# A minibinder for 3-hydroxyacyl-CoA dehydrogenase

The starting design is a 74-residue minibinder that sits against its target, 3-hydroxyacyl-CoA dehydrogenase, in two main places: its first strand pairs with a target strand, and its second helix lies against target helices. All structures and binding effects here come from computation, and none is an experimental result.

Target sequence: MAFATRQFVRKMTSSAARAAAIRHVTVIGGGLMGAGIAQVIKTSQTSQETFDTLVDFSKALGKHPVLCKDTPGFIVNRLLVPYLMEAIRLHERGHGSKEDIDMAMKLGAGYPMGPFELLDYVGLDTSKFIMDGWNEMEPENPLFAPSPLLNKLVAEGKFGKKTGEGFYKHK

Starting binder sequence: MMLLFEYKGKIIIIDKQDGKKLNIAVDGEKVKTKTVRVSDFDDPEELVDFIEEFIGVKFPESMRENLIFFFIFS

The predicted pose of the binder on its target:
């Protein structure tokens, strides 16, 4: 039996998988009912039937489904990465210190972390890898323009919290 | 916020509760569940490693990166 045939058979049992997933969500917490966002992700290997089942399941939980393609960033990162890059550019232009920009976003916009804190937590190497890939896809898009400061820190091996230093020093 | 997707024949549901806890459900041969605290992991890549081992898959790098951002935000 070919591997692809086994994958197809599993997908054809999506109704049973839906029923099991519903029972599971009920068991782990009745607090999942109610308003909220559910990001339903469709990969190139996800059948339309399975995708539709997951959308219906999220609605049955009272969620508002947001349909996501399996592309870089889904929705959140697609918006967040340009935001983080612009924070770096704002600092590069001398329009604010890292500390002031972080504080302004936390207190002024209610972010749990400021952009430089978040970049250090995620990893500057990870962030640069993502941005370089997006820049390659759209070289003319200023939202994806490389950051000299980010490139410098990565070249110096300062990847953030995991290396003890990124934009900030960490213990 | 909740993520729902199929990967390598498994239905995967990850629900972030109160910004602190992840409720993870996977439906393959059997339905398995796990709850973890985000704060139990100093490095978000370690959290993804844990989830991969629990589910029994390895995610592509792009999906790992998207999961890290989901764990930190929402």
């Amino acid at each position: 039996m070919a591997f692809a045939t086994r994958q197809f058979v599993r997908k054809m049992t999506s109704s049973a998988a839906r029923a099991a997933a519903i029972r599971h969500v009920t068991v782990i917490g009745g607090g999942l009912m109610g308003a909220g966002i559910a990001q339903v992700i469709k990969t190139s290997q996800t059948s339309q039937e399975t995708f539709d089942t997951l959308v219906d399941f999220s609605k049955a939980l009272g969620k508002h489904p947001v349909l996501c393609k399996d592309t870089p960033g889904f929705i959140v990162n697609r918006l967040l990465v340009p935001y983080l890059m612009e924070a770096i550019r704002l600092h590069e232009r001398g329009h604010g210190s890292k500390e002031d920009i972080d504080m302004a976003m936390k207190l002024g916009a209610g972010y749990p972390m400021g952009p430089f804190e978040l970049l250090d937590y995620v990893g500057l190497d990870t962030s640069k890898f993502i941005m370089d890939g997006w820049n390659e896809m759209e070289p003319e898009n200023p939202l994806f323009a490389p950051s000299p400061l980010l490139n410098k820190l990565v070249a110096e091996g300062k990847f953030g919290k995991k290396t003890g230093e990124g934009f900030y020093k960490h213990k | 916020m909740m993520l729902l997707f199929e990967y390598k024949g498994k239905i995967i549901i990850i629900d972030k509760q109160d910004g602190k806890k992840l409720n993870i459900a996977v439906d393959g041969e059997k339905v398995k569940t796990k709850t973890v605290r985000v704060s139990d992991f100093d490095d978000p890549e370690e959290l993804v490693d844990f989830i991969e081992e629990f589910i029994g898959v390895k995610f592509p790098e792009s999906m790992r990166e998207n999961l890290i951002f989901f764990f930190i935000f929402s």

On the first strand, binder M2 and L4 form backbone hydrogen bonds with target I37, Q39 and I41. On the second helix, binder F69, I72 and F73 meet a hydrophobic surface that includes target L80, L118 and V122.

## Step 1: M63->I and E65->I

What happens when M63->I and E65->I put two isoleucines in the binder's second helix? Predicted affinity increases, and both mutations are carried forward.

Binder E65 lay against target F129 and I130, whereas I65 meets target V122, T126 and I130, a largely nonpolar patch that probably suits an uncharged side chain. Binder M63 only grazed the target, while I63 reaches target F74. The pose also shifts, and neither mutation can be credited alone.

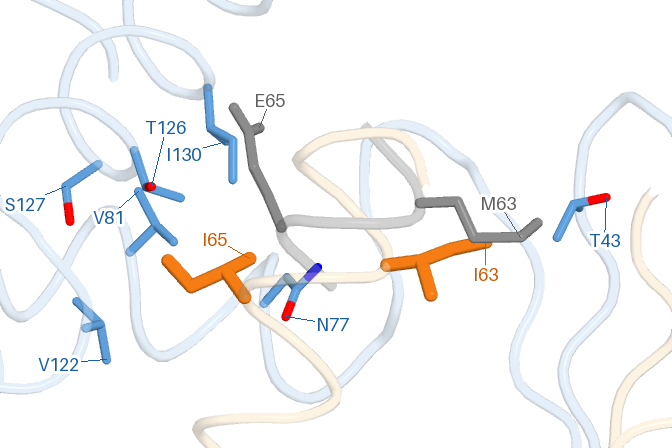
Binder E65->I and M63->I, with old side chains in gray, new ones in orange and target residues, including V122, T126 and I130, in blue. In every panel, a dashed line is a polar contact in that particular model; the text counts only contacts that most of the models share.

## Step 2: D27->L, E45->D and E61->P

How does the design respond to adding D27->L, E45->D and E61->P? It is predicted to bind more tightly and becomes the best design so far.

Binder D27 had no lasting contact, but L27 finds a hydrophobic partner in target V25, one plausible source of the gain. Binder D45 retains the salt bridge to target K162 and no longer sits near the like charge of target D125. Binder P61 stays against target F129, although positions 45 and 61 both give up hydrogen bonds to target T126.

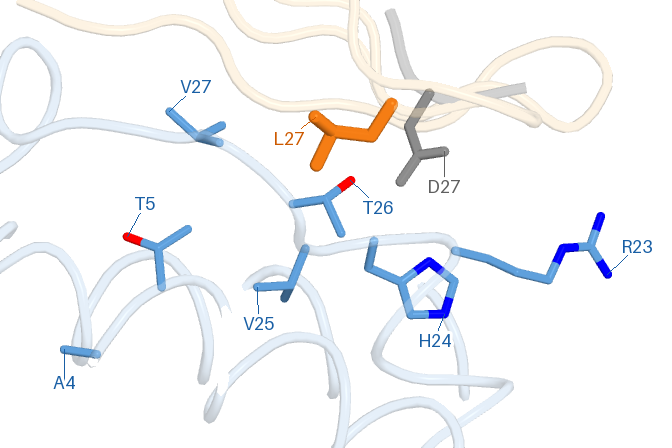
Binder D27->L with target H24, V25 and V27.

## Step 3: L4->V and D42->W

Do L4->V and D42->W improve on the best design so far? The pair is disfavored by the calculation and is dropped.

Binder V4 preserves the strand pairing and touches target V40 and L54, but loses leucine's contacts with target F57 and S58. Binder W42 keeps a backbone hydrogen bond to target K161 and adds packing there. The shorter reach of valine may outweigh that addition.

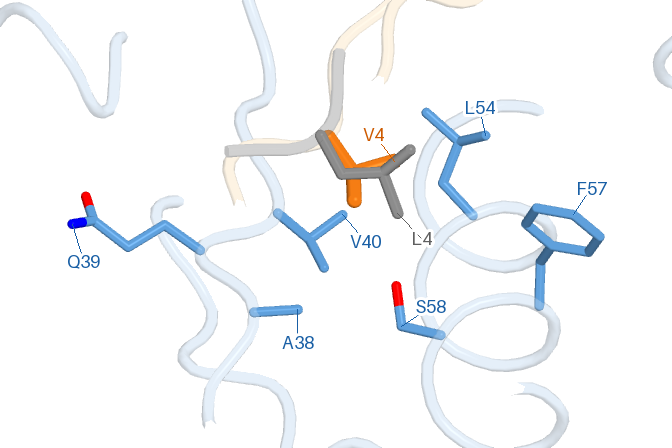
Binder L4->V with target V40, L54, F57 and S58.

## Step 4: I13->H and Q17->D

What do I13->H and Q17->D do on the binder's second strand? Together they are expected to reduce affinity, so neither is kept.

Binder I13 lay against target L32 and F57, while the more polar histidine meets target V25 instead. Binder D17 loses glutamine's hydrogen bond to the backbone of target G31. Either change could account for the result.

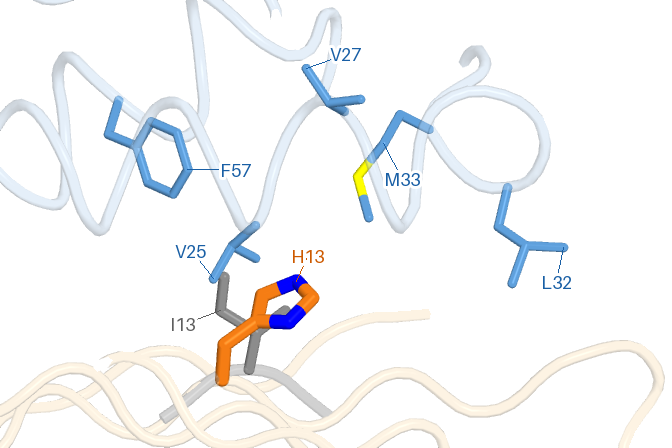
Binder I13->H with target V25, L32 and F57.

## Step 5: M1->Q, P44->A and F69->S

How does the binder fare with M1->Q, P44->A and F69->S? It is predicted to bind far more weakly, and the mutations are discarded.

Binder F69 spanned target V76, N77, L80, V81, L84, L118 and V122, but serine reaches only N77. Emptying this hydrophobic pocket is probably the main cost. However, binder A44 also loses proline's contact with target Y121, and binder Q1 only brushes the strand that methionine rested on.

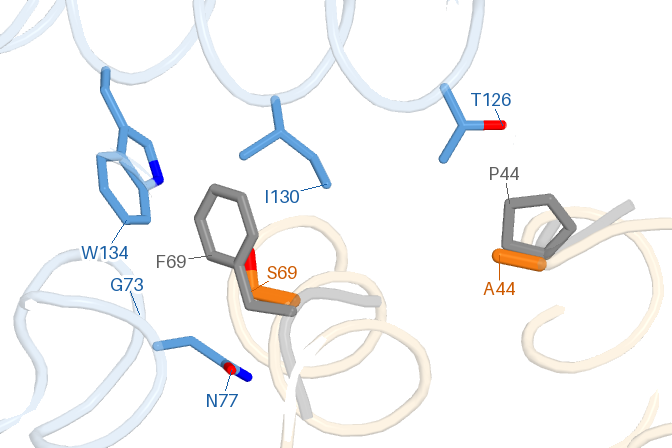
Binder F69->S and P44->A with target N77, T126 and I130, the old binder being overlaid on the new pose.

## Step 6: L3->K, I13->A and F70->R

What follows from L3->K, I13->A and F70->R? Predicted affinity decreases sharply, and the step 2 design stays.

Binder K3 loses most of leucine's contact with target Q39, and binder A13 most of isoleucine's with target L32 and F57. Binder position 70 hardly meets the target before or after. Removing three hydrophobic side chains might also unsettle the binder's own fold.

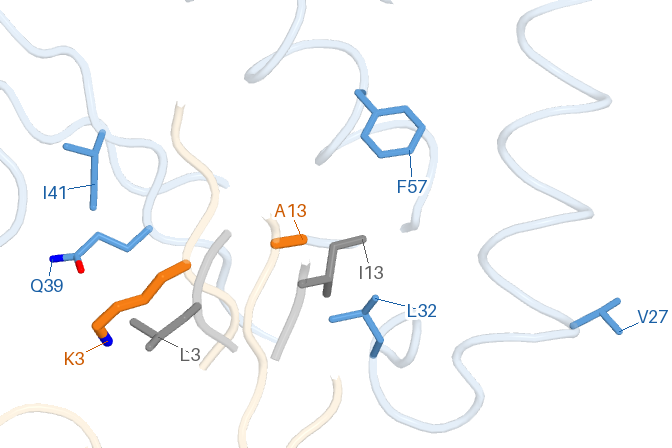
Binder L3->K and I13->A with target L32, Q39 and F57.

## Step 7: E6->K and Q17->R

Do the positive charges of E6->K and Q17->R suit this surface? The variant is predicted to bind worse and is set aside.

Binder K6 still touches target T50 but loses glutamate's hydrogen bonding to target T46. Binder R17 extends its hydrogen bonding from the backbone of target G31 to that of L32 and M33, yet lies near target K63, where repulsion may offset the gain.

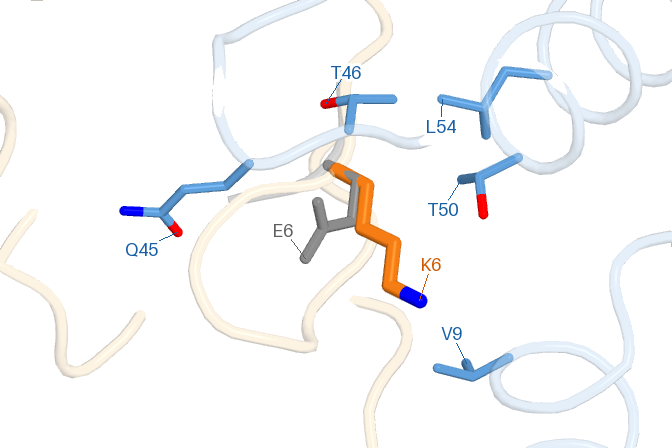
Binder E6->K with target Q45, T46 and T50.

## Step 8: L27->V, D45->Y and S62->N

Where do L27->V, D45->Y and S62->N lead? Predicted affinity decreases, and none is retained.

Binder position 27 moves from target V25 to A21 and I22. Binder Y45 trades the salt bridge for packing against target K161 and K162, while binder N62 keeps the backbone hydrogen bond to target N77. Binder E6 also loses its bonds to target T46, so the cost may be spread across the interface.

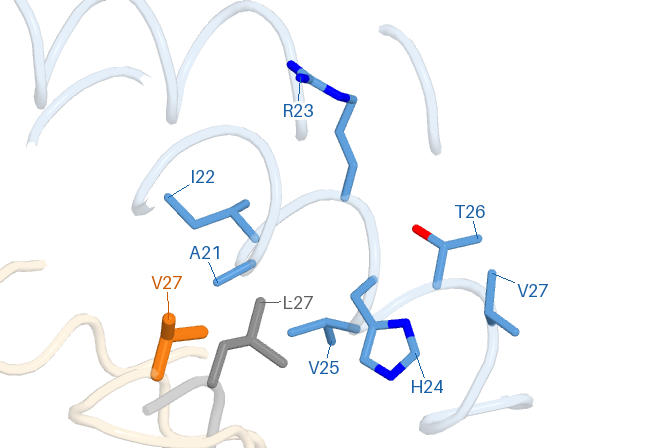
Binder L27->V with target A21, I22 and V25.

## Step 9: G9->D and P44->V

What is the effect of G9->D and P44->V? Predicted affinity is about the same, so the step 2 design remains the best so far.

Binder D9 touches target A2, where glycine had no stable contact, and binder V44 takes over proline's contact with target Y121. The links from binder D42 and D45 to target K161 and K162 disappear, suggesting that they are dispensable or compensated here.

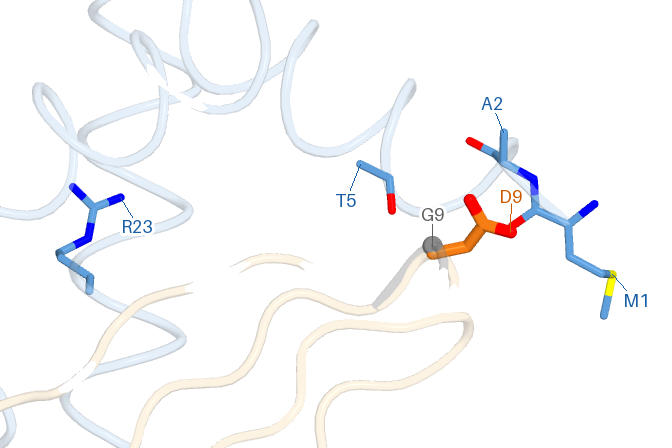
Binder G9->D with target M1, A2 and T5.

## Step 10: V31->K, F69->I and I72->H

How do V31->K, F69->I and I72->H affect the design? They are strongly disfavored by the calculation and are left behind.

Binder I69 retains only target V76 and L80 from phenylalanine's pocket, which suggests that size matters there as well as hydrophobicity. Binder H72 stays on target Y121 and swaps target P112 for M113, bringing a polar ring to a nonpolar patch. Binder position 31 has no persistent contact in either form.

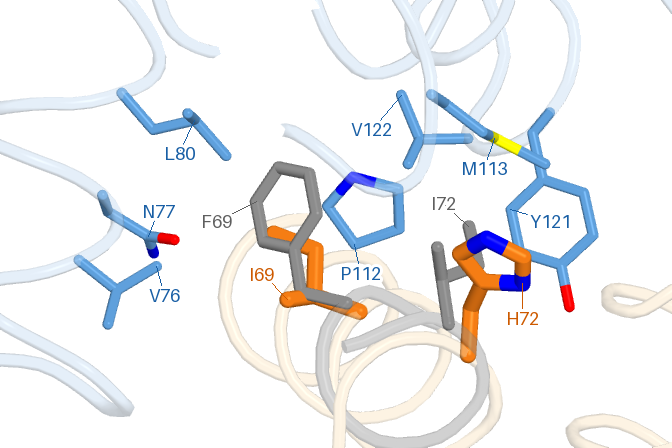
Binder F69->I and I72->H with target V76, L80, M113 and Y121.

## Step 11: D43->L and I72->V

What comes of D43->L and I72->V? The pair is expected to enhance affinity and is carried forward in the best design so far.

Binder D43 only skimmed target K161, whereas leucine rests against target K161 and K162, presumably along their hydrocarbon stems. Binder V72, though smaller than isoleucine, keeps target P112 and Y121 and adds M113 and L118, perhaps by seating more closely. Either mutation, or both, may supply the gain.

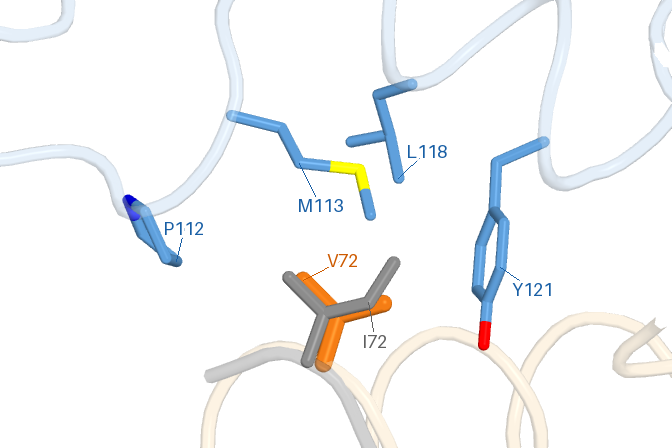
Binder I72->V with target P112, M113, L118 and Y121.

## Step 12: I13->M and S62->L

Do I13->M and S62->L shift the balance? Predicted binding is essentially unchanged, and neither is adopted.

Binder I13 has only glancing contacts by now, and methionine settles against target V25. Binder L62 keeps the backbone hydrogen bond to target N77 and adds packing with target G73, F74 and N77. Contacts lost by binder M2 and L4 may cancel these gains.

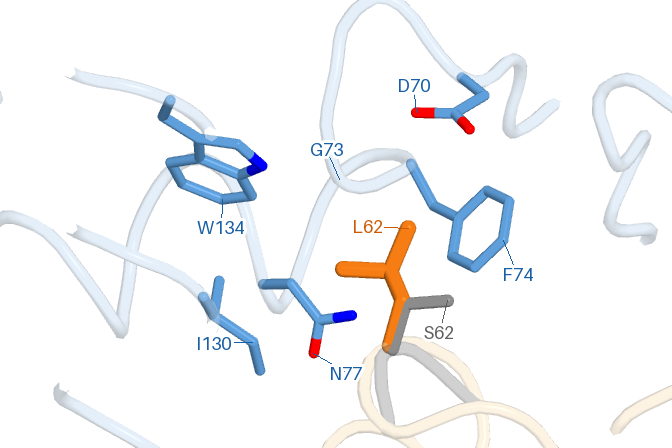
Binder S62->L with target G73, F74 and N77.

## Step 13: M1->S and I13->M

What if I13->M comes with M1->S instead? The variant is predicted to bind about as well as the step 11 design, which stays in place.

Binder M13 again meets target V25, while binder S1 gives up most of methionine's contact with target I37 and Q39. New backbone hydrogen bonds from binder G28 and E29 to target K11 may compensate, or the first side chain may simply matter little.

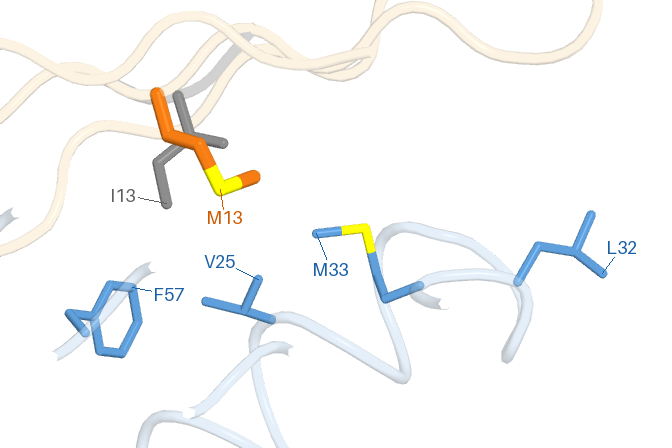
Binder I13->M with target V25, L32 and F57.

## Step 14: G9->Q and I13->E

How do G9->Q and I13->E compare with the best design so far? This version is predicted to bind more weakly and is not kept.

Binder Q9 loses glycine's backbone hydrogen bond to target T5. Binder E13, like isoleucine, makes only slight contact, but it puts a charge near target F57 and L61, a likely penalty in nonpolar surroundings.

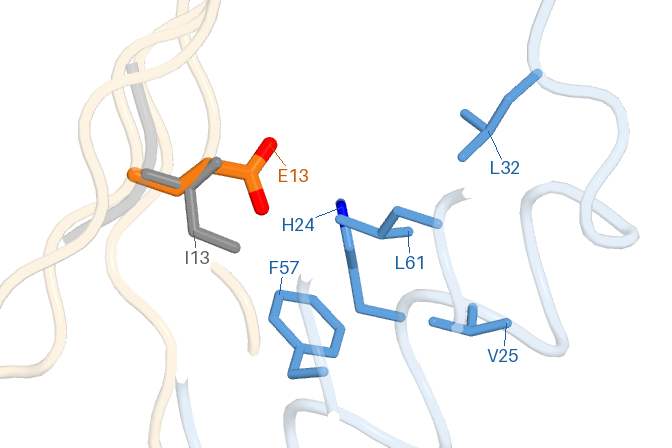
Binder I13->E with target H24, F57 and L61.

## Step 15: L4->P and E6->L

What do L4->P and E6->L do on the binder's first strand? They are expected to reduce affinity greatly and are rejected.

Proline lacks a backbone amide hydrogen, and binder P4 loses the pairing with target Q39 and I41, along with leucine's contacts to target L54, F57 and S58. Binder L6 loses the hydrogen bonds to target T46. Disrupted strand pairing is the likeliest cause, though it is not tested alone.

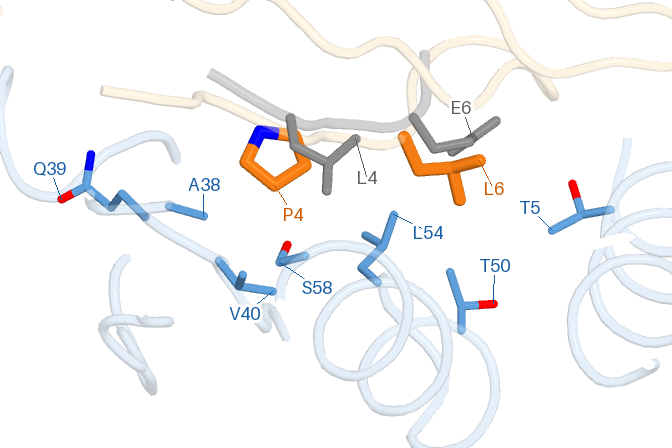
Binder L4->P and E6->L with target Q39, V40, T50 and L54.

## The resulting design and what the target wants

The overall best is the step 11 design, which carries D27->L, D43->L, E45->D, E61->P, M63->I, E65->I and I72->V. It is predicted to bind far better than the start, and its interface is modelled with confidence.

Final binder sequence: MMLLFEYKGKIIIIDKQDGKKLNIAVLGEKVKTKTVRVSDFDLPDELVDFIEEFIGVKFPPSIRINLIFFFVFS

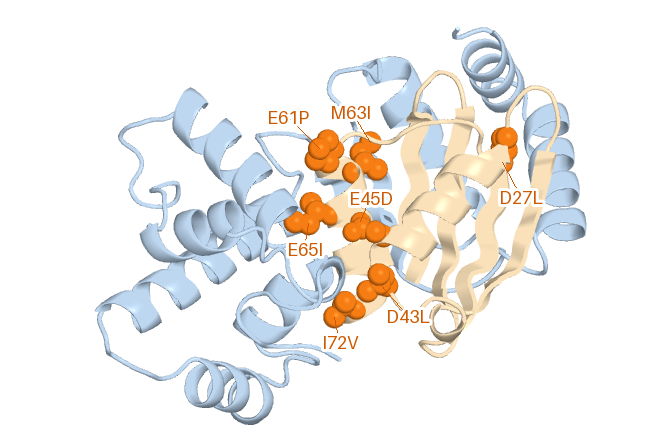
The final complex, with the target in pale blue, the binder in pale orange and side chains that differ from the start as orange spheres.

The predictions favor an intact paired strand and a hydrophobic helix face, although every preference is inferred from mutations made in groups. On the binder's strand, they favor backbone pairing at M2 and L4, leucine's reach at position 4, and E6 hydrogen bonding to target T46. On its helix, they favor a large aromatic at 69 alongside F73, isoleucine at 65 and a compact valine at 72. Around these, the favored design places binder L27 against target F8 and V25, binder L43 along target K161 and K162, and binder D45 in a salt bridge with target K162.

The predictions argue against proline in the paired strand, smaller side chains at binder positions 4 and 69, and polar or very small ones at 13. Extra contacts at binder positions 42 and 62 bring no predicted gain in the combinations tried, so the safer course is to preserve the strand pairing and keep the hydrophobic pocket filled.